The target is a metallophosphoesterase from Imperialibacter.

Target sequence: MKIQFASDLHLEMAPNSIWMEENSLIPSADILILAGDITHLHEDWFREPYFDTLSSQFKKVYMIAGNHEFYRYSFDIEGLFPSMKIQVRKNIVYLNNQVIKQGNVRLLFTTLFTHITNHKFIDPRMNDFRVSKYKDERFSTHEYNECHALCLAFLKTALAKPFEGKTVVVSHHAPYPPYYCDYPDSMSLNEAFHTDLLWLTEKNKIDHWIHGHTHHNQVPLTIGKTTFHTNQLGYTVANEHGAFRRDMVLEI

Starting minibinder: MTKEELIEEGRRLLRMYGSGIIPDLEDLKEIAKGLAEYVDPSLKEYVDEIDDSEDAMDALVMIMMRL

Co-folded model of the target and the binder:
């Protein structure tokens, strides 16, 4: 089975929309996975013409939300929980905390979030806690941790079920410590990007893990029996797109 | 700062924003005004009136896109 994947397309940014019009994905698999930060979830988001393009190019598209989906107080983060499934087109779905089985492959979809301990330092320094809402109020680092706990509970429950085939997890936030990344370290804010779930990959058979959020691509990282993948566009005007692949495929 | 130095600093600020980090408002405005000189100098007055980091970010993106 082939699965094409990408994340952090940031179509809310005009430079990114223009870049994607000129440098569209090259359909290279029947299934496309989009691992968050695709566009803002504004009131009419389902009318975005890019979804029509994706619908014509792929047999199935699975999407998760990242943090930018909720910016500008657009949608309430509560809507992700306990799980979410929204039909965007006939063959495109937005998911959170959902299991999809395709033959001998089990796909687990979760935004994930992370666990923040340095609340007083991080809360005023991250846009997540200024321009997003949860239960009609400003999203705080404490609610962020509640969201992470719910996503982690989903993963534990789903992985506890026996499955003979391959397991693929799709998250937005990175599931390993930052010292596995080949990019500049922002130690004081790393809690908002990374959560150490390597113990989960040791206790459970997880063959592949696709994520986004870091805006930095590197060769697939293998830790134990799990291989971690990214294919992030990032901000084109900031020149983050150099390693982005229009045809990135995971062969399972 | 040279044009090239302003572009590189603008990219740094945009990377911070893309990561979800709030860039400093005065840094955003300083770089946007510097770059406006190479696109449309009348944008300097527009940038001067900005008092919010989200709006300053949008202005910086618009200016850098036109470079």

Every structure and binding outcome described here was predicted by computation, and none was measured.

## Variant 1: E54R

With E54R, in the binder's fourth helix, the variant underperformed the starting design in silico. Neither could be placed reliably on the target, so no contacts explained the cost of reversing this charge. The starting design remained the parent, meaning the best design so far and the basis for the next variant.

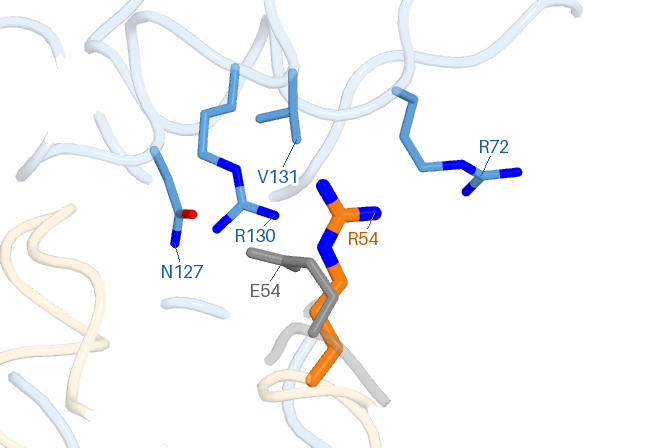
E54R, with the old side chain in gray, the new one in orange, and target residues Arg72, Asn127, Arg130 and Val131 in blue. Dashes in these pictures mark polar contacts in a single prediction; only those that persist from model to model count as bonds in the text.

## Variant 2: R15L

R15L, in the first helix, was predicted to diminish binding and was dropped. It exchanged a long, positively charged hydrogen-bond donor for a shorter hydrophobic side chain. The binding mode was uncertain before and after, leaving the cause open.

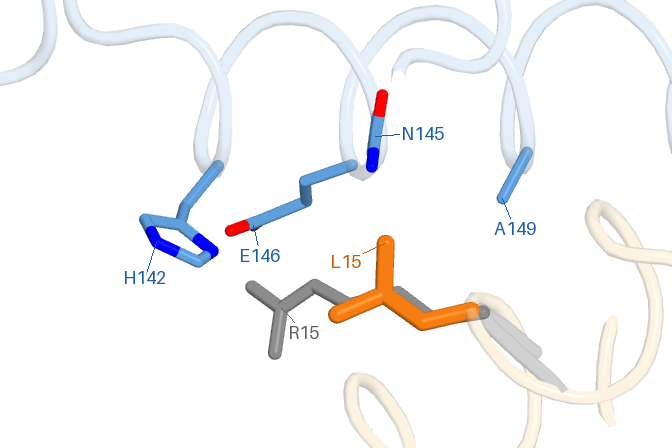
R15L, with the old binder laid onto the new pose, and target residues His142, Asn145, Glu146 and Ala149.

## Variant 3: E54L

E54L left predicted binding about where it was. The new leucine in the fourth helix rested against the target's Val131, a reasonable hydrophobic pairing, but the parent offered no dependable contacts for comparison. Glu54 stayed in the binder.

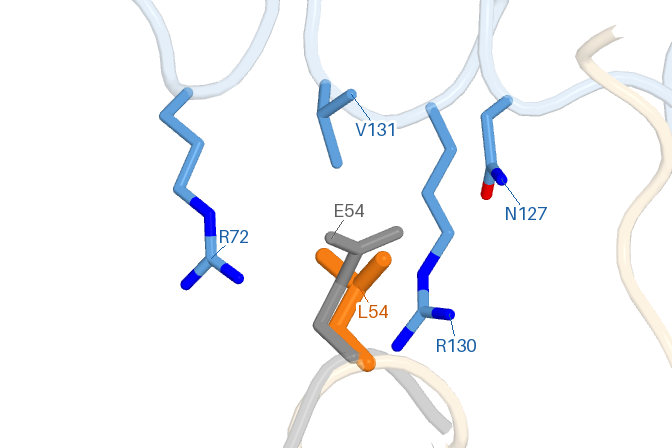
E54L, shown with target residues Arg72, Asn127, Arg130 and Val131.

## Variant 4: G18Y

Near the end of the first helix, G18Y produced a variant that underperformed in silico and was set aside. Tyrosine needs far more room than glycine, so crowding was a possible cause, although neither complex was modelled with enough certainty to show it.

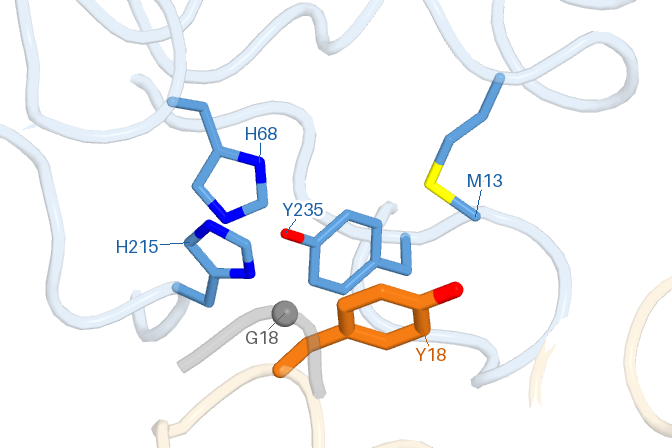
G18Y, shown with target residues Met13, His68, His215 and Tyr235.

## Variant 5: G18M

G18M was also predicted to diminish binding, and the parent kept its glycine. Methionine is slimmer and more flexible than tyrosine, so the trouble probably went beyond the shape of an aromatic ring. Again, there was no trustworthy binding mode to inspect.

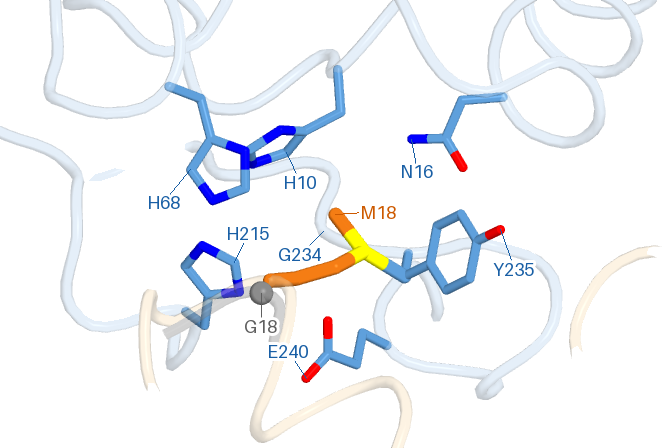
G18M, with target residues including His10, His68, His215 and Tyr235.

## Variant 6: S19I

S19I, at the end of the first helix, was predicted to boost binding greatly. Where the parent's placement had been uncertain, this variant had a well-defined one, with Ile19 nestled against the target's Cys181, Phe193, Thr214 and His215. Serine is small and polar, whereas isoleucine offers a branched hydrocarbon surface that can cover aromatic rings and shield them from water. That fit plausibly anchored the binder. This variant became the parent.

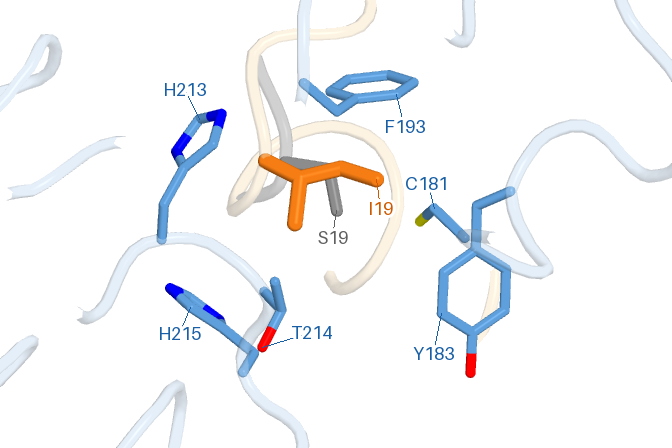
S19I, with target residues including Cys181, Phe193, Thr214 and His215.

## Variant 7: G18L

The G18L variant underperformed the new parent in silico by a wide margin and was discarded. In the parent, the backbone of Gly18 formed a hydrogen bond with the target's His68; with leucine, the binder no longer had a reliable placement. A backbone that approaches its partner so closely may leave little room for a side chain, an interpretation that also fitted the tyrosine and methionine results.

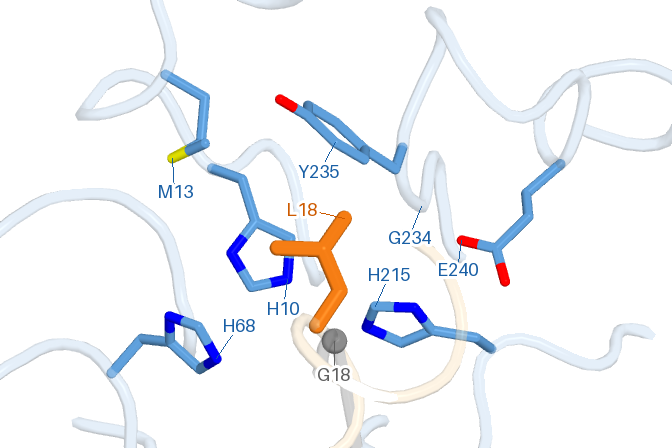
G18L, with target residues including Met13, His68, His215 and Tyr235.

## Variant 8: E54L with Ile19 present

Tried on the parent carrying Ile19, E54L again made no appreciable difference to predicted binding. Glu54 had formed salt bridges with the target's Arg72 and Arg130, hydrogen-bonded to Asn127, and lain against Arg72 and Val131. Leucine kept only the contact with Val131.

Charged groups must shed water to pair up, so the lost salt bridges may have offered little net benefit. The nearby target arginines also suggested, in hindsight, that E54R had suffered from charge repulsion. The parent was unchanged.

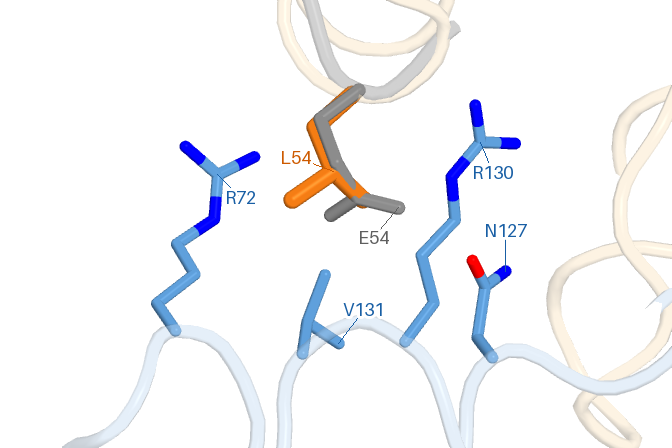
E54L, drawn with the target's Arg72, Asn127, Arg130 and Val131.

## Variant 9: Y17D

With Y17D in the first helix, the variant outperformed the parent in silico. Tyr17 had leaned on the target's His68, Tyr71 and Tyr235. Aspartate preserved the backbone hydrogen bond to His68 and the packing with Tyr235, and added hydrogen bonds to Asn127 and Tyr235. A compact acceptor seemed to suit these polar target groups better than a bulky ring did.

Elsewhere, the binder's Leu14 reached the target's Val237 and the backbone of Gly18 bonded to the target's His215, while Glu54 lost its hydrogen bond to the target's Asn127. Part of the benefit may therefore have come from a shift in seating. Y17D was carried forward.

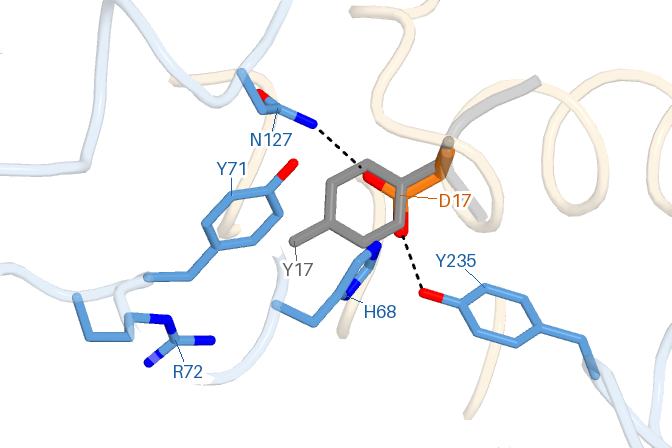
Y17D, shown with target residues His68, Tyr71, Arg72, Asn127 and Tyr235.

## Variant 10: G20A and I22L

Together, G20A and I22L, in the loop after the first helix, were predicted to diminish binding sharply. Both positions retained their backbone-to-backbone hydrogen bonds, residue 20 with the target's Asn127 and residue 22 with its Arg125. However, Ile22 had lain along the target's Arg125, Met126, Asn127 and Arg130, and leucine reached only the arginines. The binder's Asp52 also lost its salt bridge to Arg130, and Ser53 its hydrogen bond to the same residue.

Leucine branches farther from the backbone than isoleucine, and alanine allows fewer backbone shapes than glycine. Either could have disturbed the fit, and neither was kept.

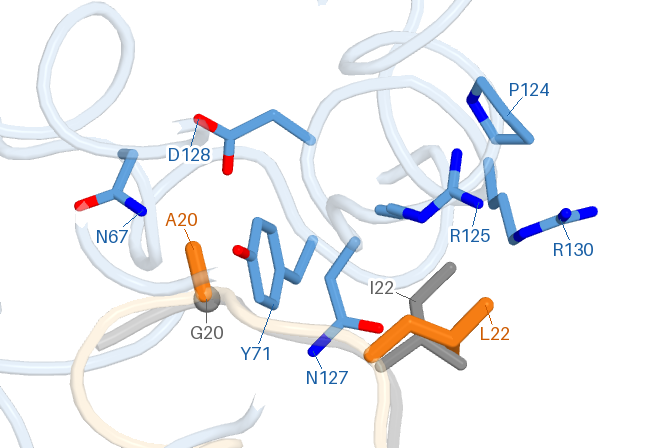
G20A and I22L, with target residues including Asn67, Arg125, Asn127 and Arg130.

## Variant 11: E54M and D58Y

The variant combining E54M and D58Y, a turn apart on the fourth helix, outperformed the parent in silico. Both acidic residues had formed salt bridges with the target's Arg72. In their place, Met54 packed against the target's Arg72 and Val131, and Tyr58 against its Met13 and Arg72. The binder's Met57 also met Met13, while its Leu14 drew away from the target's Val237 and Ala238.

Arginine has a hydrocarbon stem and a flat head, so it can be a packing partner as well as a charge partner. Broader packing probably outweighed the lost ion pairs, although neither substitution could be credited alone. Both passed into the new parent.

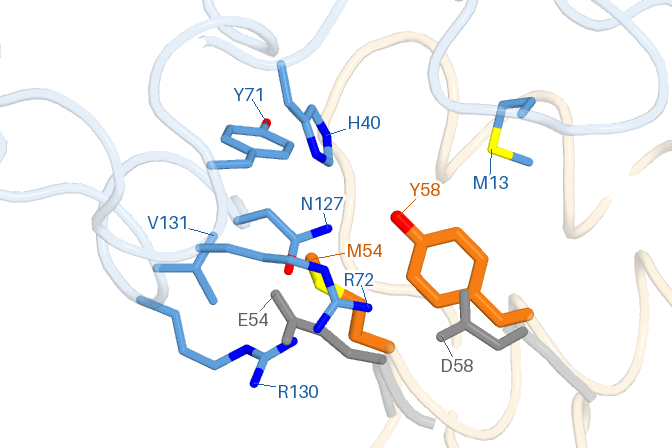
E54M and D58Y, with target residues including Met13, Arg72 and Val131.

## Variant 12: I21N

A steep drop in predicted binding followed the loop substitution I21N. Ile21 had sat against a hydrophobic patch formed by the target's Met126, Leu189 and Phe193, and with asparagine the complex could no longer be modelled with confidence. An amide would likely give up water there without finding good hydrogen-bond partners. The parent retained Ile21.

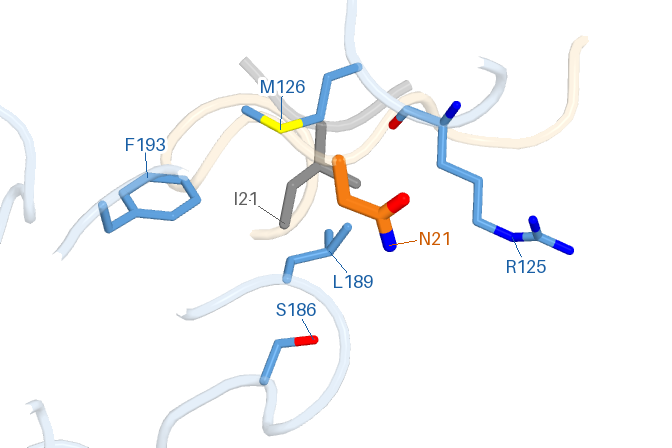
I21N, shown with target residues Arg125, Met126, Ser186, Leu189 and Phe193.

## Variant 13: G20V

G20V, in the same loop, was predicted to diminish binding severely and was rejected. Gly20 had paired its backbone with that of the target's Asn127, whereas the valine variant had no dependable binding mode. A branched side chain may have crowded the target or resisted the bend of the loop. This made G20A a plausible contributor to the result in variant 10, without clearing I22L.

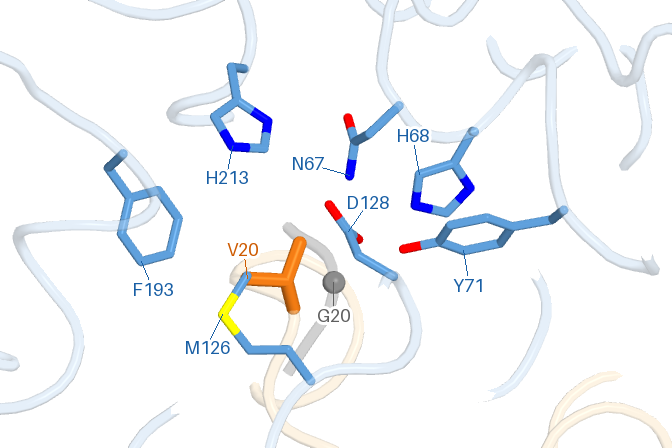
G20V, with target residues including Asn67, His68, Met126 and Asp128.

## Variant 14: G18A

The G18A variant underperformed in silico. Ala18 kept the backbone hydrogen bond to the target's His68 but lost the one to His215, instead touching His215 and Tyr235. The binder's Met54 also gained contact with the target's Tyr71.

The extra packing did not translate into a better design. Even a methyl group appeared to hinder the close approach of the first helix, in keeping with every larger residue tried at this position. Gly18 stayed.

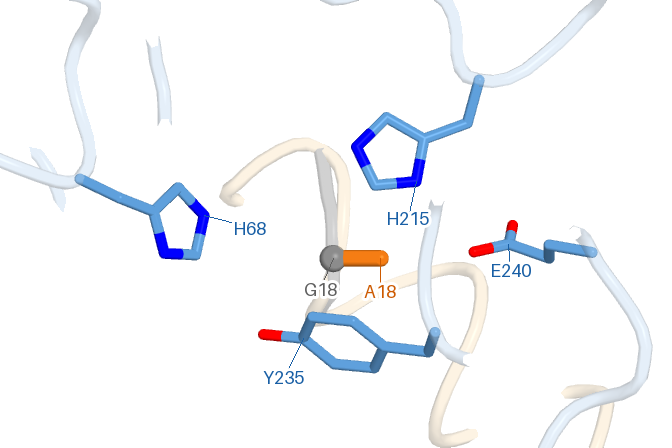
G18A, shown with target residues His68, His215, Tyr235 and Glu240.

## Variant 15: I19P

I19P was predicted to diminish binding and was not adopted. Ile19 had covered the target's Phe193, Thr214 and His215; proline kept only Phe193, while adding a backbone hydrogen bond to the target's Asn67. Nearby, the binder's Leu14 gained contact with the target's Ala238 and the backbone of Asp17 bonded to the target's His68, but Gly18 lost its bond to His215.

Proline's ring folds back onto its own backbone, limiting its reach and constraining the helix end. The new interactions apparently did not make up for those lost.

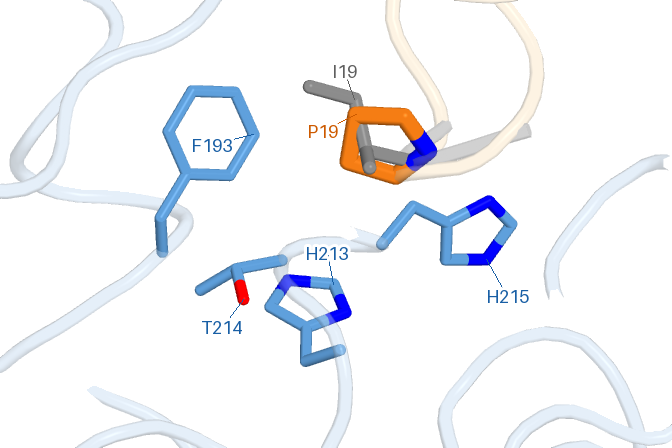
I19P, shown with target residues Phe193, His213, Thr214 and His215.

## Variant 16: I19N and D52Q

Pairing I19N with D52Q, in the loop before the fourth helix, gave a variant that greatly underperformed in silico. Asn19 still touched the target's Phe193 but no longer Thr214 or His215. Asp52 had formed a salt bridge with the target's Arg130, whereas neutral Gln52 found no lasting partner, and the binder's Ser53 lost its hydrogen bond to that arginine.

A hydrophobic anchor and a polar attachment were thus disturbed at once, and their shares of the damage could not be separated. The parent stood.

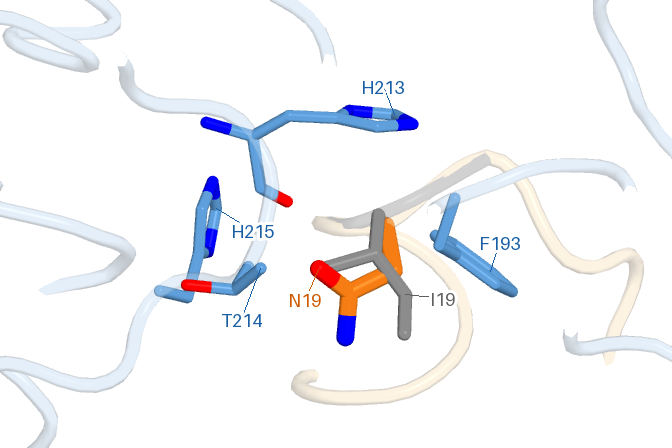
I19N, shown with target residues Phe193, His213, Thr214 and His215.

## The best design

Variant 11 was the best overall, carrying Y17D, S19I, E54M and D58Y. It far outperformed the starting design in silico, and its interface was predicted with confidence.

Final sequence: MTKEELIEEGRRLLRMDGIGIIPDLEDLKEIAKGLAEYVDPSLKEYVDEIDDSMDAMYALVMIMMRL

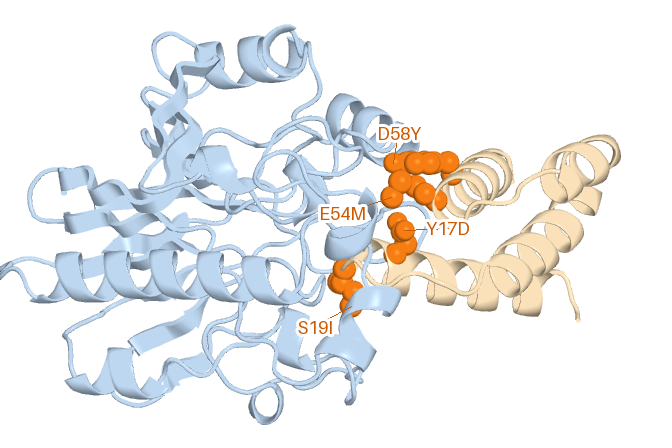
The whole final complex, with the target in pale blue, the binder in pale orange, and the side chains that differ from the start as orange spheres.

## What this target wants from a binder

The predictions favored an interface centered on binder residues 17 to 22. Position 17 did better with a short hydrogen-bond acceptor facing the target's Asn127 and Tyr235. Positions 19 and 21 favored branched hydrophobic side chains, with Ile19 against the target's Phe193, Thr214 and His215, and Ile21 against its Met126, Leu189 and Phe193. Glycine was preferred at 18 and 20, probably because it let the backbone approach closely enough to hydrogen-bond. Ile22 lay along target residues Arg125 to Asn127, although its role was never tested alone.

Around the fourth helix, the favored design held the target's Arg130 with Asp52 and Ser53, and used Met54 and Tyr58 together to cover the target's Met13, Arg72 and Val131. The binder's Met57, Val61 and Met65 extended that hydrophobic face over target residues Met13 to Pro15. On the first helix, Arg11 and Arg15 met the target loop from Ala238 to Glu240.

The predictions argued against replacing either glycine, putting polar residues at 19 or 21, or introducing proline at 19, leucine at 15 or arginine at 54. They also suggested preserving the bonds to the target's Arg130 from positions 52 and 53, although that evidence came only from paired substitutions.